The starting design is a 122-residue nanobody that the modelling cannot place with confidence on its target, an RsaL-like HTH domain-containing protein from Betaproteobacteria. Every structure and outcome here reflects a computed picture of the interface, with nothing measured at the bench.

Target sequence: MGQAQQITQQDALAPDVLRTFRKKQRESQSRFWSRFGVTQSRGSRFEMGTEMPPTVAILIKLYFAGVITDRDLGGIHWQVIQGD

Starting nanobody: EVQLVESGGGLVQPGGSLTLSCAASGFTFMTYYMAWYRQAPGKKRELVAGITLVLTETYMDSVKGRFTISRDNAKNSVYLQMNSLRAEDTAVYYCARMEPGELVREENFDSWGQGTLVTVSS

Structure prediction before any mutation:
């Protein structure tokens, strides 16, 4: 079980990877970061290197691993906001 | 033009090791989910290992602890280190890419290499 030791989580969440992906998708910071419950201003700071809270980092990793999708995040977020 | 070119396949004895490489070109490599699939004669193609743009690794159960996927974004390359090879690992191995944000399913991979043959035989 040593395979994960070769990949660091700091490198996986480097600001340039997230920024490059967002720009490739032609998304504003507001659109990209809102899927994870993050404001534009906080997302901007994360892209400049501010450390993310673990909950945000976990959501990002699950999203990019194909475990959760935009449909999942939008559905869950919408239900929580509406107080259902 | 999107290209994925596998190399490193060959004939190896049981218990042996091989390293597969996949050279990518024609796209922004660092932002894609990359995976290795394999297909043995008469069988369905199956996901062997995957690696996200944020470097999370996944493996099929039968290769866990024996195979390691990695990527080098500076070289636009994905690797599969295969150790403790068994006869059942004999297959054509394919490198493939998928846009992030979708479930990991074969139909969501939009580009595939030509494959490299791995034969494990005494």
């Amino acid at each position: 079980m040593g395979q994960a030791q070769q990949i660091t989580q700091q490198d996986a969440l480097a600001p340039d990877v997230l920024r490059t992906f967002r720009k490739k998708q032609r998304e504003s910071q507001s659109r990209f970061w809102s899927r994870f419950g993050v404001t534009q201003s906080r997302g901007s700071r994360f892209e400049m290197g501010t450390e993310m809270p673990p909950t945000v980092a976990i959501l990002i990793k699950l999203y990019f691993a194909g475990v959760i999708t935009d449909r999942d995040l939008g559905g869950i977020h919408w239900q929580v906001i509406q107080g259902d | 033009e999107v290209q994925l070119v596998e190399s490193g396949g060959g004939l190896v004895q049981p218990g042996g090791s091989l390293t597969l490489s996949c050279a990518a070109s024609g796209f922004t490599f660092m932002t894609y989910y990359m995976a290795w699939y394999r297909q043995a004669p008469g069988k369905k193609r199956e996901l062997v290992a995957g690696i996200t743009l944020v470097l999370t690794e996944t493996y099929m159960d039968s290769v866990k602890g024996r195979f390691t996927i990695s990527r080098d974004n500076a070289k636009n390359s994905v690797y599969l280190q295969m150790n403790s090879l068994r006869a059942e690992d004999t297959a054509v191995y394919y490198c493939a890419r998928m846009e992030p944000g979708e479930l990991v399913r074969e139909e969501n991979f939009d580009s595939w290499g030509q494959g490299t043959l791995v034969t494990v035989s005494s």

Numbering runs sequentially along each chain and follows no antibody scheme. All mutations are in the nanobody.

## Variant 1: T56Y

T56Y, in CDR2, ranks lower than the start. Neither the threonine nor the bulkier tyrosine version has a reliable pose, so no contacts explain the difference. The start remains the working design.

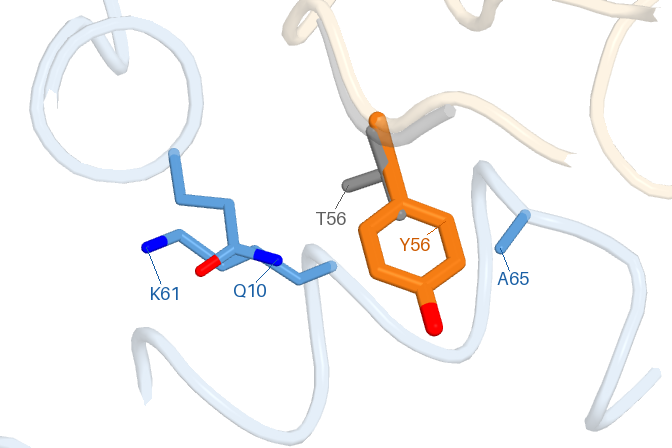
T56Y is shown with target Q10, K61 and A65, with the old side chain gray, the new one orange and target residues blue. In every panel, a dashed line is a polar contact in that particular model; the discussion ignores those that don't recur across predictions.

## Variant 2: E102Q

E102Q, in CDR3, is predicted to be advantageous and enters the working design. The nanobody now takes up a defined position, with Q102 just brushing target G66 and T69. Such light contact hardly explains the gain. Glutamine keeps glutamate's shape without its charge, so it may relieve repulsion from nearby target D70.

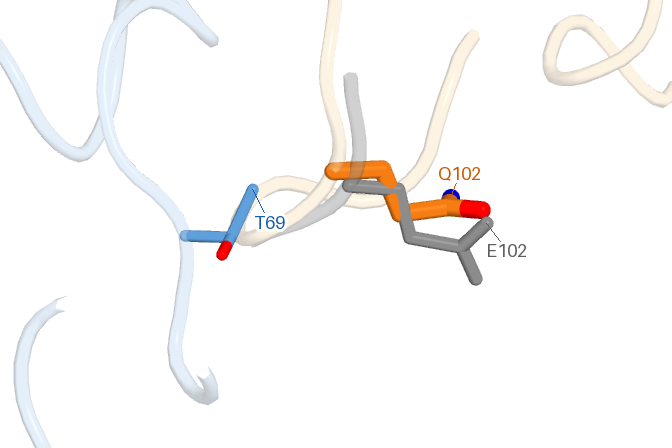
E102Q is shown beside target T69.

## Variant 3: Y32H

With Y32H in CDR1, predicted affinity falls. Y32 hydrogen-bonds to target K24, whereas histidine leaves the placement of the nanobody uncertain. The shorter side chain probably cannot reach the lysine as tyrosine does. Y32 stays.

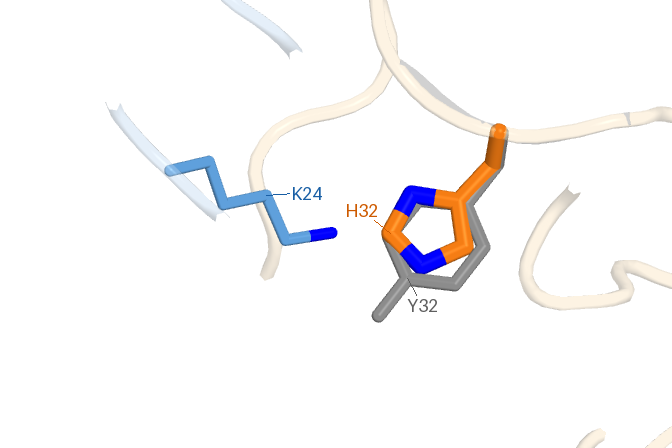
Y32H is laid onto the earlier design's pose beside target K24.

## Variant 4: L53F

L53F, in CDR2, is predicted to be severely damaging. Leucine rests against a hydrophobic patch of target V17, F21 and F64, and with phenylalanine no convincing pose emerges. Both side chains are nonpolar, so the likely problem is fitting a larger, rigid ring between these helical residues. Leucine is retained.

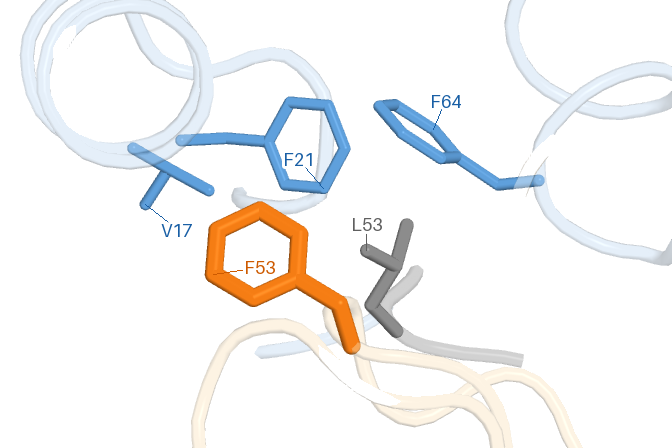
L53F is shown with target V17, F21 and F64.

## Variant 5: T52M

Predicted affinity decreases with T52M, also in CDR2, and the mutation is dropped. Threonine lies against target F64 and A65, while the methionine variant has no dependable placement. The loop seems to run too close to this helix to admit a long side chain.

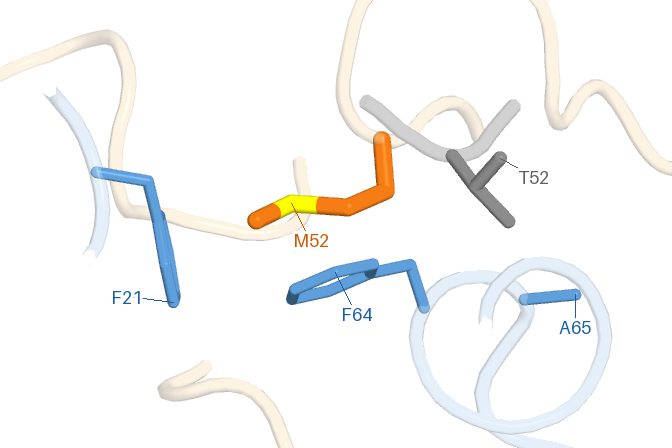
T52M is shown with target F21, F64 and A65.

## Variant 6: T52S

T52S ranks far higher and joins E102Q in the working design. Serine keeps the contact with target F64 and gives up target A65, which the nanobody's T56 now meets. Removing a methyl group may let CDR2 settle more comfortably against the helix. Together with the methionine result, this suggests that space at position 52 is tight.

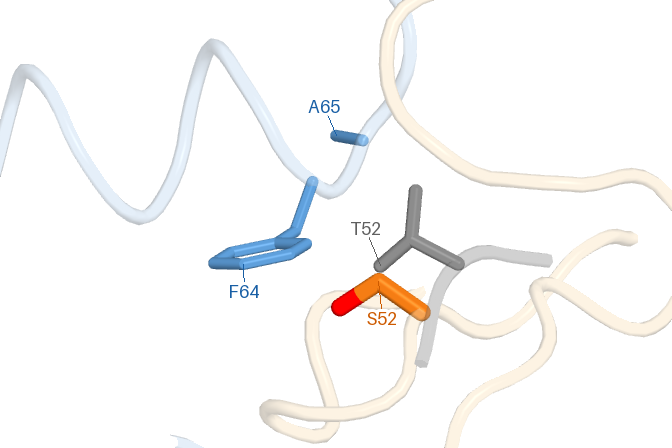
T52S is shown beside target F64 and A65.

## Variant 7: P100F

Predicted affinity falls sharply with P100F in CDR3. Proline nestles against the rings of target F21 and F64, and phenylalanine leaves the complex without a clear arrangement. Proline supplies both a compact nonpolar surface and a constrained backbone, and losing either could matter. It stays in place.

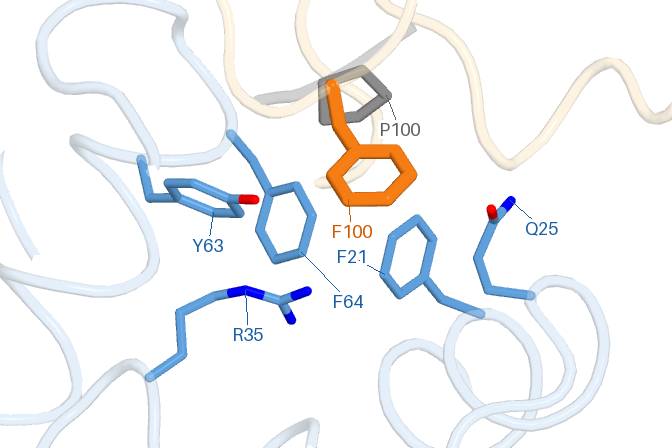
P100F is shown with target F21, Q25, R35, Y63 and F64.

## Variant 8: L55R

L55R, in CDR2, is predicted to be tolerated, ranking about level with the working design. Leucine contacts target Q10, while arginine finds no consistent partner. The leucine contact apparently contributes little, and arginine can probably turn toward solvent. The mutation is not carried forward.

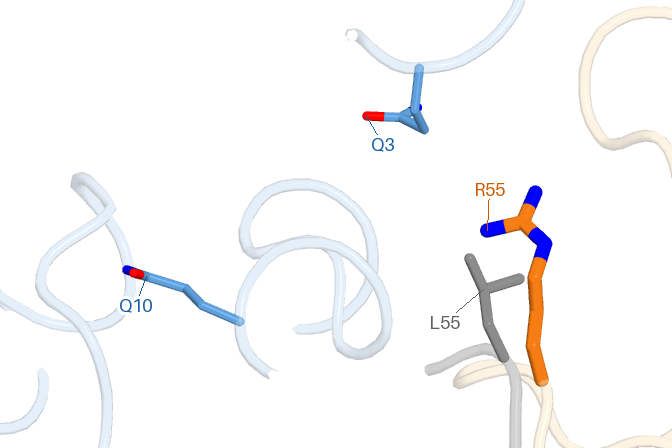
L55R is shown with target Q3 and Q10.

## Variant 9: T56R

T56R ranks far lower and is set aside. Threonine sits against target A65, but arginine only grazes target L62 and A65. Over in CDR3, the backbone hydrogen bond between V104 and target G66 also disappears. The long, charged side chain may be disturbing how the nanobody is seated well beyond CDR2.

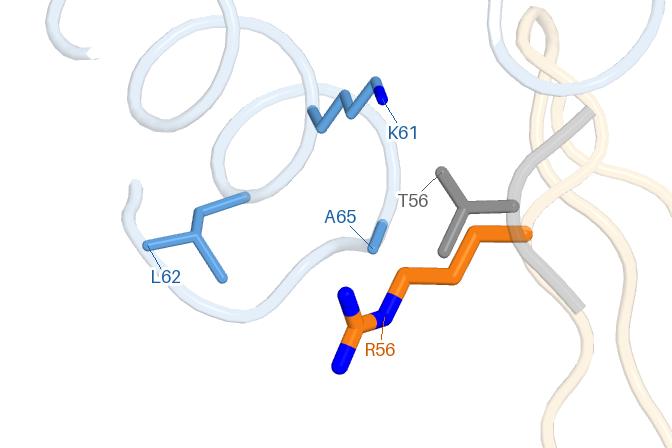
T56R is shown with target K61, L62 and A65.

## Variant 10: V54E

V54E, in CDR2, brings a large decrease in predicted affinity. Valine fits against target L13, K61 and F64, and with glutamate the pose becomes unreliable. The lysine might look like a salt-bridge partner, but much of its side chain is hydrocarbon, and burying a charge beside leucine and phenylalanine is probably costly. V54 is kept.

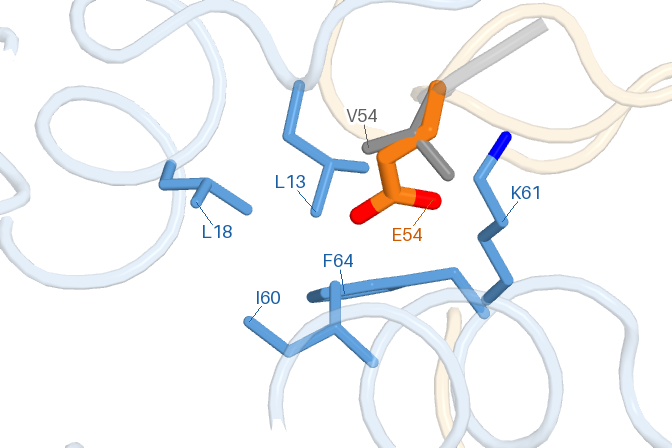
V54E is laid onto the earlier design's pose among target L13, L18, I60, K61 and F64.

## Variant 11: T56V

T56V is predicted to be damaging. Valine preserves threonine's contact with target A65 and adds one with target K61, so the contacts do not explain the decline. The two side chains are nearly the same shape, which hints that the hydroxyl is useful. Threonine stays, having also outranked the much larger tyrosine and arginine.

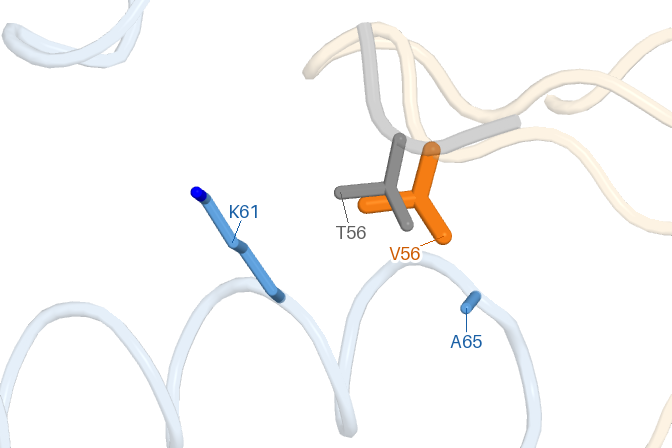
T56V is shown beside target K61 and A65.

## Variant 12: L103A

Predicted affinity rises with L103A in CDR3, and the working design now carries T52S + E102Q + L103A. Leucine leans on target V67 and T69, whereas alanine only skims target G66 and T69. Two hydrogen bonds are lost as well, one from T31 to target K24 and the backbone bond from V104 to target G66. These losses cannot account for a gain, though a smaller side chain might ease strain in the loop.

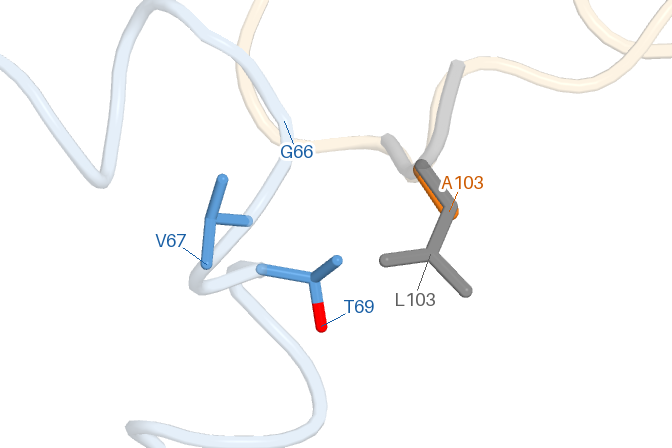
L103A is shown with target G66, V67 and T69.

## Variant 13: V104Y

V104Y, in CDR3, ranks far lower and is not adopted. Valine makes only glancing contact with target A65 and G66, yet the tyrosine variant cannot be placed with confidence. Light contact need not mean spare room, and the ring may crowd the target or reshape the loop.

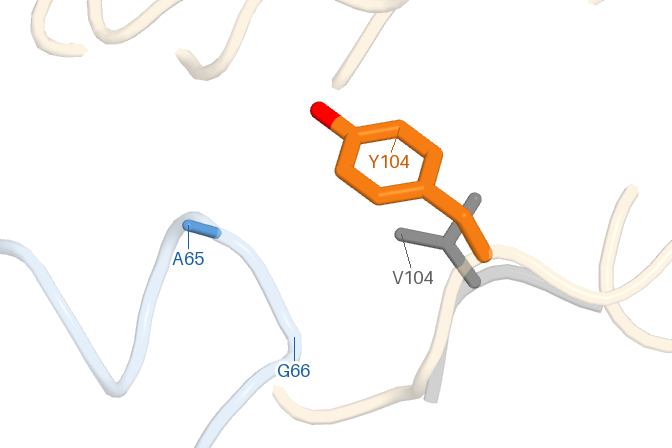
V104Y is laid onto the earlier design's pose beside target A65 and G66.

## Variant 14: G101D

With G101D in CDR3, predicted affinity decreases steeply. Glycine forms a backbone-to-backbone hydrogen bond with target D70. Aspartate instead presses against target F21 and Y63 and brings its negative charge close to that of D70. Target K24 gains a hydrogen bond from T31 and a salt bridge from E99, but the repulsion and the missing backbone bond appear to outweigh both. Glycine remains.

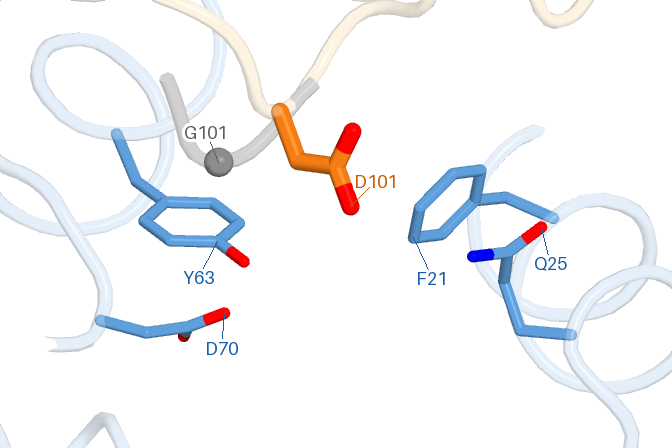
G101D is shown with target F21, Q25, Y63 and D70.

## Variant 15: V104F

V104F is predicted to be strongly damaging. As with tyrosine, valine's faint contact with target A65 and G66 gives way to an uncertain pose. Phenylalanine has no hydroxyl, so aromatic bulk is the likely cause in both cases. V104 stays.

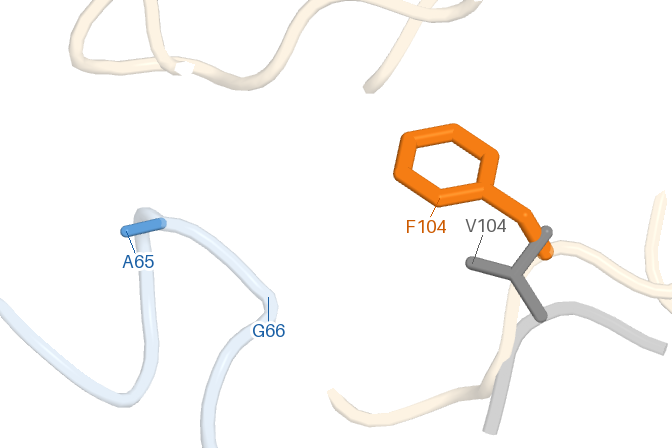
V104F is shown beside target A65 and G66.

## Variant 16: T28P

T28P, in CDR1, leaves predicted affinity essentially unchanged. Threonine scarcely reaches target T20 and K24. Proline rests more fully on that lysine, and T31 regains its hydrogen bond to it. These additions seem to count for little, and T28 is retained.

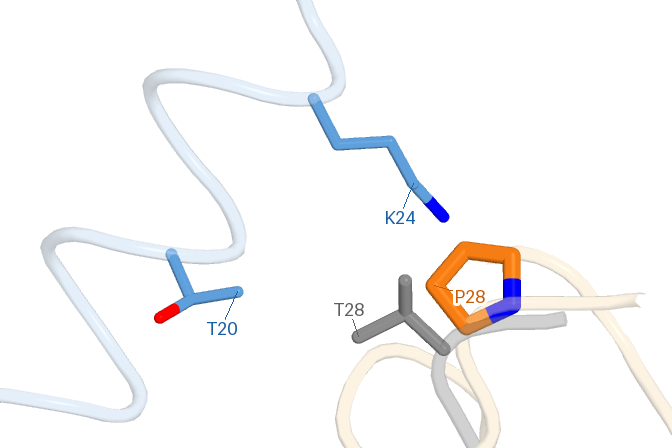
T28P is shown beside target T20 and K24.

## The final design

The best design of the series carries T52S + E102Q + L103A. It ranks far higher than the start, and its interface is predicted with confidence.

Final nanobody: EVQLVESGGGLVQPGGSLTLSCAASGFTFMTYYMAWYRQAPGKKRELVAGISLVLTETYMDSVKGRFTISRDNAKNSVYLQMNSLRAEDTAVYYCARMEPGQAVREENFDSWGQGTLVTVSS

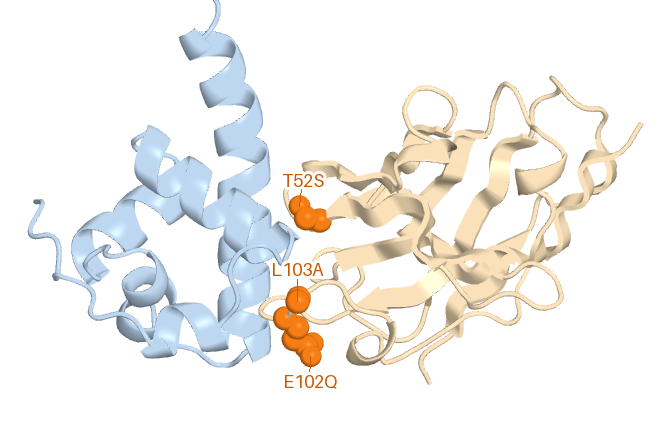
The whole final complex is shown with the target pale blue, the nanobody pale orange and the side chains of T52S + E102Q + L103A as orange spheres.

## What this target wants

The predictions favor compact nonpolar side chains on the helical surface around target F21 and F64. The nanobody's L53 and P100 each meet both rings, L53 also reaches target V17, and V54 covers target K61 and F64. CDR1 borders this core, with M30 on target V17 and T20, T31 on target T20, F21 and K24, and Y33 on target A65, although those three nanobody positions are not varied here.

Around the core, the preference is for tyrosine at 32 to hydrogen-bond with target K24, and glycine at 101 to pair with the backbone of target D70. Small hydroxyl-bearing residues suit the approach to target F64 and A65, with serine at 52 and threonine at 56. Where CDR3 passes the target loop, neutral glutamine at 102 and alanine at 103 are favored, while positions 28 and 55 each tolerate the one substitution tried.

The predictions argue against aromatic bulk at 53, 100 and 104, long side chains at 52 and 56, and negative charge at 54, 101 and 102. On this surface they favor side chains that fit the available space over those that simply add contacts.